Designing a minibinder against Peptidase P60

The target is Peptidase P60 from Burkholderiaceae, possibly a single domain of it: MMCTRAEFVAEARTWLHTPFKAQGRLKGIGVDCGGLVVCVAKSFGLTEFDVSGYKLRMGESLATYCEANMQRVALADADAADVLLFQWNGTPSHVAILTDRDHVIHAFVPNKEVIEHRLDDRMRSLIRCAYHVPGVV

The starting binder: QTELEIYFMIELELDLEEIKKDPDAVVEKYVELYKKYLPDATEEDIKNFRNFMEEFVKDQLENQ

A model of the two together, with the target as the first chain:
């Protein structure tokens, strides 16, 4: 299964304003940061797996999902539809989808919903690594 | 420096069963973490964060 970067981003944007809900997976009803990535990828048949297996922290599950299901890319090469993994104090904590090199869409706790906004310097300083979703061209 | 980092920590550690059991205790847990990580926060900052957490926790319980 394949889709373009533009198609992936367009699907992600259909989730705008979906409320933040822990473990939510339903457009318009509720979604969390990992759920947004999984649900958009699933809409194109690009993944069969969800973020799962809470061990010590949810962040370990996010990192495991990213490493198992996506390909690392150099941060300088990350572009629309690529996924950024963020960290807090060395612990993987959050994911967002690039809509272009300077903007992200994600389910974001401070705004309590899926939003798209500019990736400011504070957030950039917390990026752990970037990933390409296999099948996005 | 780091208010953003607190929001990442909330997301990382959020436990719906804990919220269902005692939502006020969850709010106060994160208020104490806020104070710990932002020792220069004013009383107004703490009040605003508590109000945010109260609304956030309520939102997680709504529509089940």
């Amino acid at each position: 299964m394949m889709c373009t970067r533009a198609e992936f981003v367009a699907e992600a944007r259909t989730w705008l304003h979906t409320p933040f809900k822990a473990q939510g997976r339903l457009k318009g009803i509720g979604v969390d940061c990992g759920g947004l990535v999984v649900c958009v990828a699933k809409s194109f048949g690009l993944t069969e797996f969800d973020v799962s297996g809470y061990k010590l922290r949810m962040g370990e599950s996010l990192a495991t999902y990213c490493e198992a299901n996506m390909q690392r890319v150099a941060l300088a090469d990350a572009d629309a539809a690529d996924v950024l993994l963020f960290q807090w104090n060395g612990t993987p904590s959050h994911v967002a989808i690039l809509t272009d090199r300077d903007h992200v869409i994600h389910a974001f706790v401070p705004n309590k919903e899926v939003i798209e906004h500019r990736l400011d310097d504070r957030m950039r300083s917390l990026i752990r690594c970037a990933y390409h979703v296999p099948g996005v061209v | 420096q780091t208010e953003l980092e607190i929001y990442f920590m909330i997301e990382l550690e959020l436990d719906l069963e804990e919220i269902k059991k005692d939502p006020d205790a969850v709010v106060e847990k994160y208020v104490e973490l806020y104070k710990k990580y932002l020792p220069d926060a004013t009383e107004e900052d703490i009040k605003n964060f508590r109000n945010f957490m109260e609304e956030f926790v309520k939102d997680q319980l709504e529509n089940q």

All structures and binding effects here are computed, not measured, so however reasonable they look, they remain predictions.

Round 1. What happens if the binder takes F8N in helix 1 and L16F in helix 2? Result: predicted affinity falls sharply. In the starting design, F8 rests against the target's F86, H94 and L126, and L16 touches the target's A22. The variant cannot be placed reliably, so its contacts are unknown. A small, polar asparagine is probably a poor match for the largely hydrophobic patch around position 8, though the added bulk at 16 may also matter. The starting design stays.

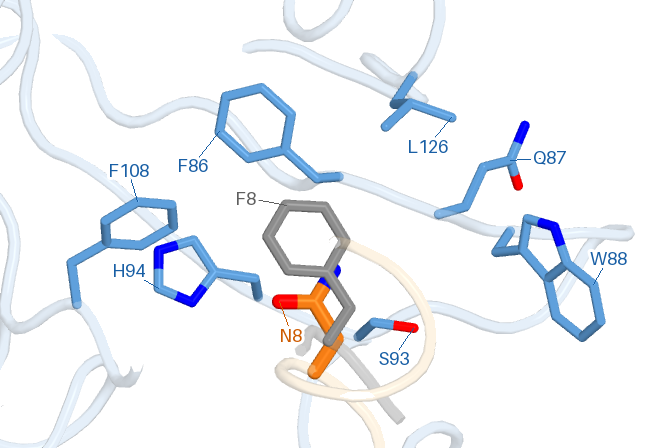
F8N near the target's F86, H94 and L126, with the old side chain gray, the new one orange and target residues blue. Dashes in these pictures mark polar contacts in a single prediction; the description keeps to bonds found in a majority of the models.

Round 2. How does the binder respond to E5Q in helix 1 and E62F in its final loop? Result: predicted affinity is about the same. Q5 lies against the target's W88, as the glutamate does, and also reaches the target's L126. Position 62 hydrogen-bonds to the target's K21 through its backbone, which phenylalanine can do as well as glutamate. Neither charge seems essential, and neither substitution is kept.

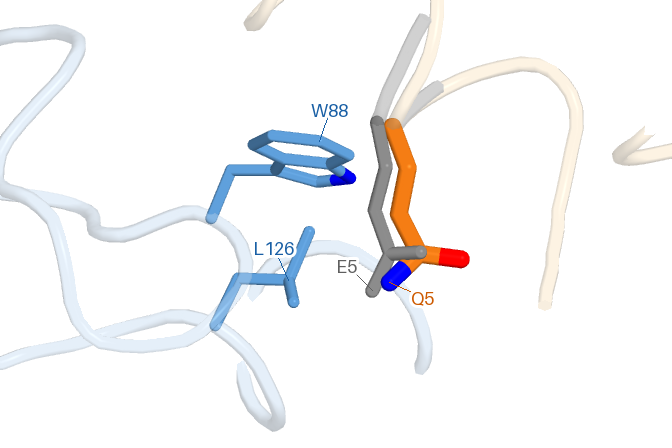
E5Q beside the target's W88 and L126.

Round 3. What about L16I, together with Q60M in helix 4? Result: the variant is expected to be a weaker binder. The binder's Q60 hydrogen-bonds to the backbone of the target's F20 and A22 and leans on K21, while L16 also meets A22. Methionine has a similar length to glutamine but lacks the amide that makes such bonds. That is a plausible cost, but the variant's position on the target is uncertain, and the branched isoleucine could contribute. Both substitutions are dropped.

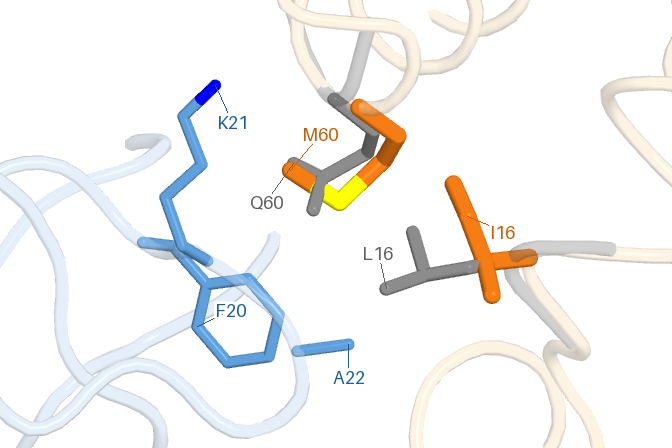
Q60M and L16I near the target's F20, K21 and A22.

Round 4. Suppose helix 1 takes the neighboring substitutions F8M and M9E: what follows? Result: this design is predicted to bind more tightly. M8 keeps the phenylalanine's contacts with the target's F86 and L126, and touches W88 in place of H94. A flexible, nonpolar chain may settle into this patch more easily than a rigid ring. E9 still lies against the target's W88, as M9 does, and adds a hydrogen bond, for which the tryptophan's ring NH is a natural donor. Either change could account for the gain, and both enter the best design so far.

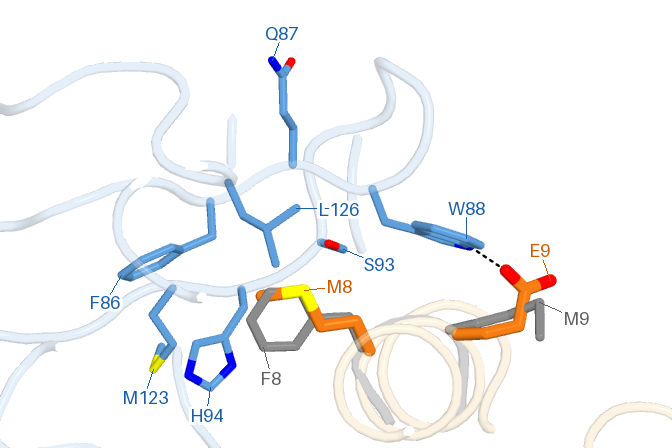
F8M and M9E with the target's F86, W88, H94 and L126.

Round 5. What comes of combining T2D in the opening loop with Y7F, E11Q and L12G in helix 1? Result: predicted affinity rises. D2 turns threonine's hydrogen bond with the target's R122 into a salt bridge. F7 covers the target's V109 and P110 just as tyrosine does. Q11 keeps the hydrogen bond to the target's H94, trades contacts with F20 and C33 for F108, and bonds to the backbone of V109, where an amide can donate a hydrogen and a carboxylate cannot. At position 12, leucine's contacts with the target's T91 and S93 give way to backbone-to-backbone hydrogen bonds with M58, G59 and S93, presumably because glycine lets the chains approach closely. Elsewhere, the binder's L14 gains the target's F20, its Y37 hydrogen-bonds to W88, and its L4 loses F108. The credit cannot be divided, and all four substitutions carry forward.

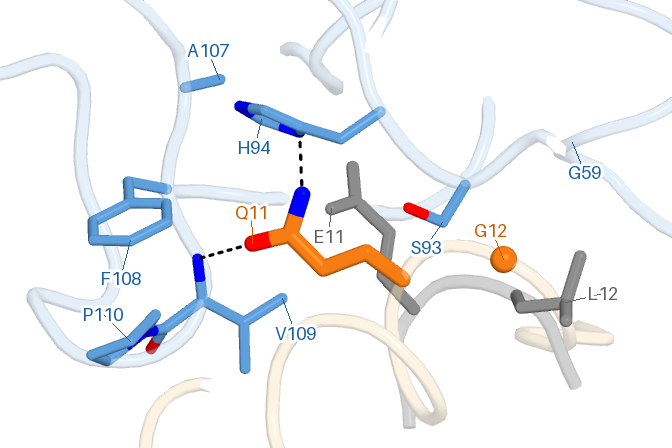
E11Q and L12G among the target's G59, S93, H94, F108 and V109.

Round 6. How does the binder fare with D2Q and Q60D? Result: it is expected to be a much weaker binder, and the prediction finds no dependable placement for it. Neutral glutamine at position 2 cannot form a salt bridge with the target's R122. Aspartate at 60 is shorter than glutamine and cannot donate hydrogen bonds, so it probably suits the backbone of the target's F20 and A22 poorly. Either loss could be responsible. The round 5 design stands.

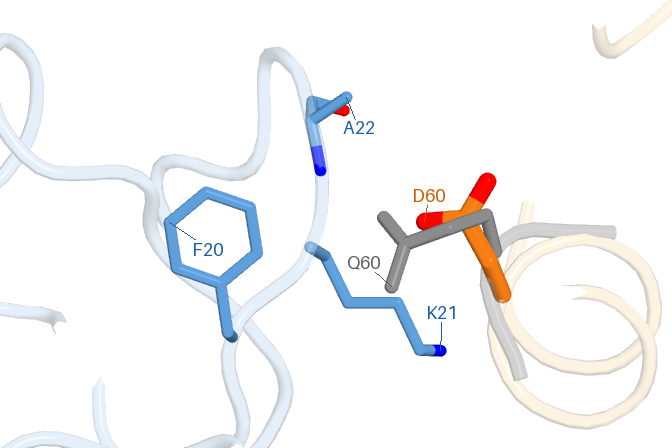
Q60D near the target's F20, K21 and A22, with the variant overlaid on the earlier design's pose.

Round 7. What do E5N and G12W do in helix 1? Result: predicted affinity falls a long way. N5 still touches the target's W88 but lacks the salt bridge that E5 makes with R122 in the best design so far. W12 spreads over the target's R57, T91, P92 and S93, and glycine's backbone bonds to M58, G59 and S93 disappear. New contacts from the binder's Q1, I10 and D59 do not make up the difference. The likeliest reading is that the large ring holds the backbones apart, although N5 is not tested alone. The pair is discarded.

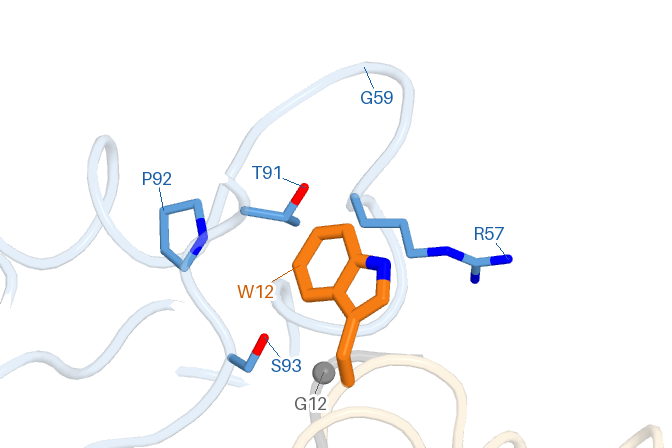
G12W with the target's R57, G59, T91, P92 and S93.

Round 8. What follows from L16Q, paired with F52M in helix 4? Result: the variant is predicted to bind far more weakly. Q16 keeps leucine's contact with the target's Q23 and adds a hydrogen bond to the backbone of A22. M52, however, makes no lasting contact, whereas F52 covers the target's V109, P110 and K112. Helix 1 gains some contacts with the target's F108 and F20, but the binder's E9 loses its bond to W88, and G12 its bonds to G59 and S93. The ring at 52 may help seat the whole binder, though Q16 could share the blame. Neither change stays.

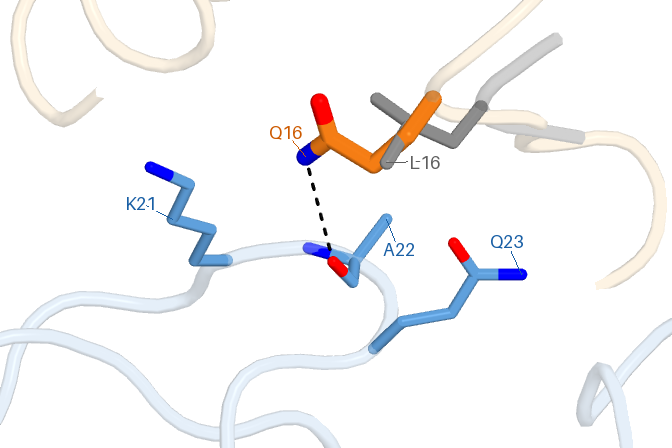
L16Q beside the target's K21, A22 and Q23.

Round 9. What is the effect of E55I in helix 4 with E62Q in the final loop? Result: there is a large fall in predicted affinity, and how the variant would sit is unclear. The binder's E55 forms a salt bridge with the target's K112, which isoleucine cannot replace. E62 only grazes the target's K21, and losing that charge in round 2 makes little difference, so position 55 is the likelier cause. The best design so far is unchanged.

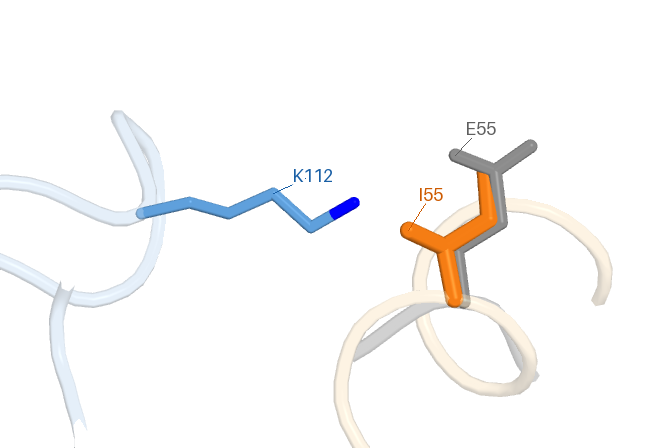
E55I near the target's K112, with the variant superimposed on the earlier design's pose.

Round 10. And if helix 1 carries Q11F and G12A? Result: a far weaker binder is expected, with no trustworthy model of the complex. Phenylalanine cannot make Q11's hydrogen bonds to the target's H94 and the V109 backbone. Alanine adds only a methyl group, but even that might crowd the close approach of G12 to the target's M58, G59 and S93. The two effects cannot be separated, and the binder keeps Q11 and G12.

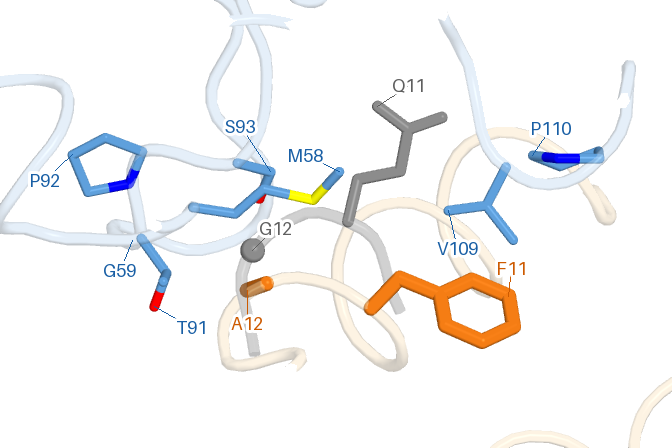
Q11F and G12A near the target's M58, G59, S93 and V109.

Round 11. What happens with E13K in helix 1, alongside L16I? Result: the variant is predicted to bind about as tightly as the best design so far. The binder's E13 forms a salt bridge with the target's R57, while the like-charged K13 scarcely reaches it. I16 keeps the target's Q23 and adds A22. Hydrogen bonds from the binder's E9 to W88 and from G12 to M58 also lapse. Either these losses are cheap or I16 offsets them, and its tolerance here points toward Q60M as the trouble in round 3. The variant is not adopted.

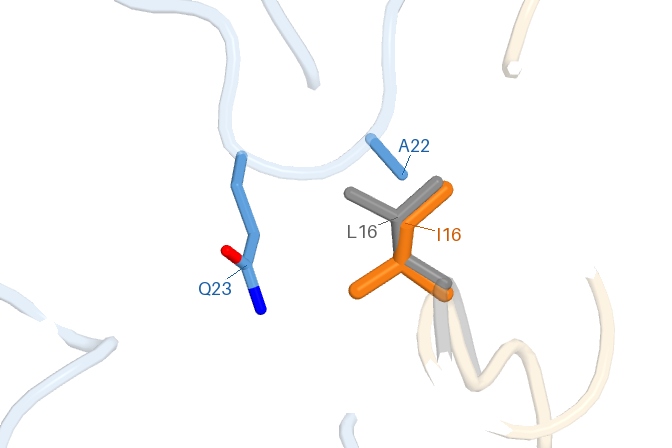
L16I next to the target's A22 and Q23.

Round 12. How do E5D and L16F play out together? Result: predicted affinity falls. The shorter D5 retains both the contact with the target's W88 and the salt bridge with R122, and F16 touches the target's A22 as well as Q23. The binder's G12 loses its bond to the target's M58, but that also happens in round 11 with no net penalty. The contacts therefore do not explain this result. Both substitutions are set aside.

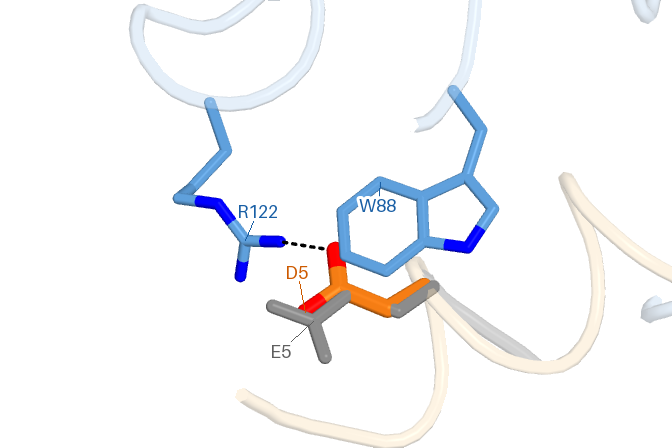
E5D with the target's W88 and R122.

Round 13. What do the conservative substitutions F7Y and Q60N bring? Result: this design is predicted to bind much more weakly. Y7 meets the target's V109 and P110 as phenylalanine does. N60, one carbon shorter than glutamine, touches the target's K21 and still bonds to the A22 backbone, but no longer to that of F20. The binder's Y37 also loses its hydrogen bond to the target's W88. Reach may matter at position 60, though the restored hydroxyl at 7 cannot be ruled out. F7 and Q60 remain.

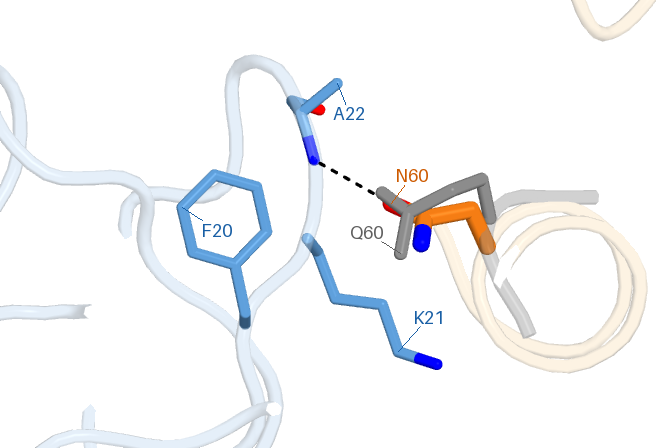
Q60N beside the target's F20, K21 and A22.

Round 14. What does the binder make of E5P and E62K? Result: it is expected to be a stronger binder. P5 stays against the target's W88 and gives up the salt bridge with R122, while K62, like the glutamate, just brushes the target's K21. No new contact explains the gain. Proline is often comfortable in the first turn of a helix, so it may steady the start of helix 1 while offering the tryptophan a nonpolar ring, but K62 could also contribute. Both join the best design so far.

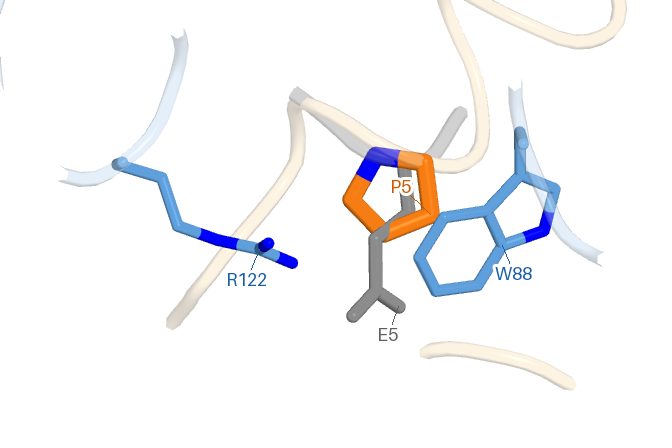
E5P near the target's W88 and R122.

Round 15. What happens when D2T, P5E and K62E restore starting residues, in company with Q60N? Result: predicted affinity falls steeply. T2 loses hold of the target's R122, although E5 bridges to that arginine and touches W88. E62 has no persistent contact, and N60 again bonds to the backbone of the target's A22 without reaching F20. The binder's backbone bond to the target's M58 passes from G12 to L14, its L14 and L16 both leave A22, and its N63 meets K21. Q60N recurs from round 13, which makes it a suspect, but three other changes accompany it. None is kept.

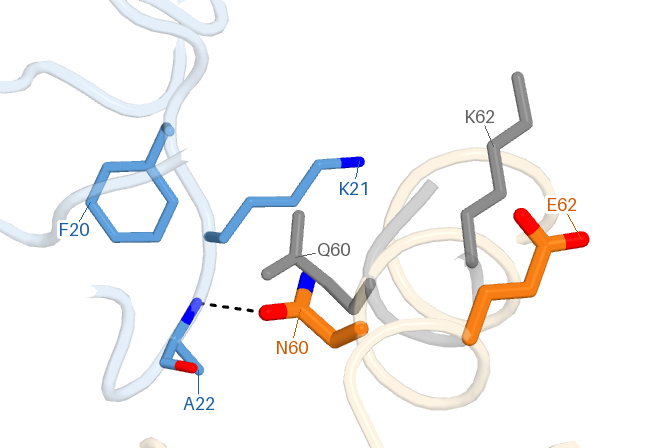
Q60N and K62E near the target's F20, K21 and A22.

Round 16. What about E55K and F56L, side by side in helix 4? Result: the variant is expected to be a much weaker binder, and its placement is too uncertain to read contacts from. Lysine at 55 puts a positive charge where glutamate pairs with the target's K112, so repulsion is likely. Leucine at 56 offers less surface than the ring that lies against the target's F20 and V109. Both may hurt, and both are dropped.

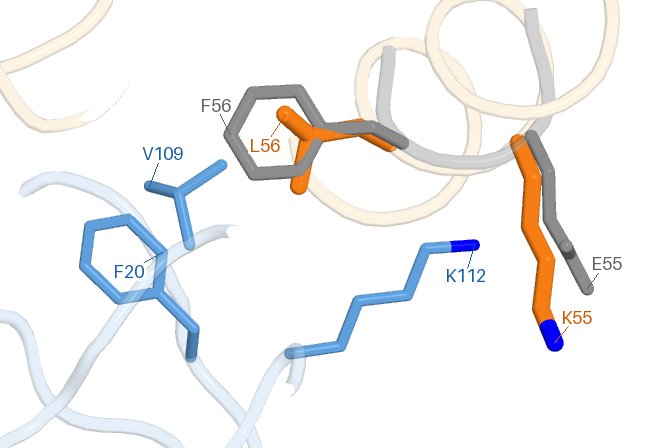
F56L and E55K near the target's F20, V109 and K112, with the variant placed on the earlier design's pose.

The best design overall comes from round 14 and carries T2D, E5P, Y7F, F8M, M9E, E11Q, L12G and E62K. It is predicted to bind far more tightly than the starting design, with a confidently modelled interface.

The final sequence: QDELPIFMEIQGELDLEEIKKDPDAVVEKYVELYKKYLPDATEEDIKNFRNFMEEFVKDQLKNQ

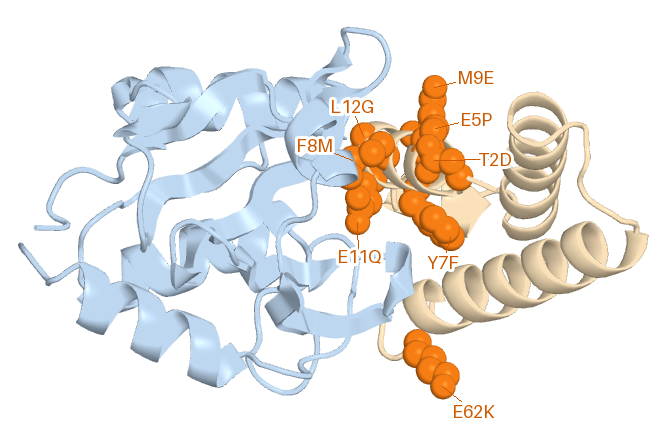
The whole final complex, with the target pale blue, the binder pale orange and the side chains that differ from the start as orange spheres.

So what does this target want from a binder? The predictions favor an interface carried mainly by helices 1 and 4, though every substitution is tested in company, so single-position preferences are inferences. Along helix 1, they favor nonpolar side chains: L4 against the target's R122, M123 and L126, F7 against V109 and P110, and P5 and M8 against W88, which the binder's E9 and Y37 also flank. An amide at 11 serves the target's H94 and V109 backbone, and glycine at 12 allows backbone bonds to M58, G59 and S93. Just before the helix, an acid at 2 pairs with the target's R122.

On helix 4, the predictions favor aromatic rings at 52 and 56 around the target's V109, an acid at 55 facing K112, and a full-length glutamine at 60 for the backbone of F20 and A22. Binder positions 13 and 62 look more forgiving, and 16 appears to accept leucine or isoleucine. The changes to avoid, on these predictions, are a small polar residue at 8, a ring at 11, a side chain in place of glycine at 12, loss of the rings at 52 and 56 or the acids at 2 and 55, and a shorter or nonpolar residue at 60.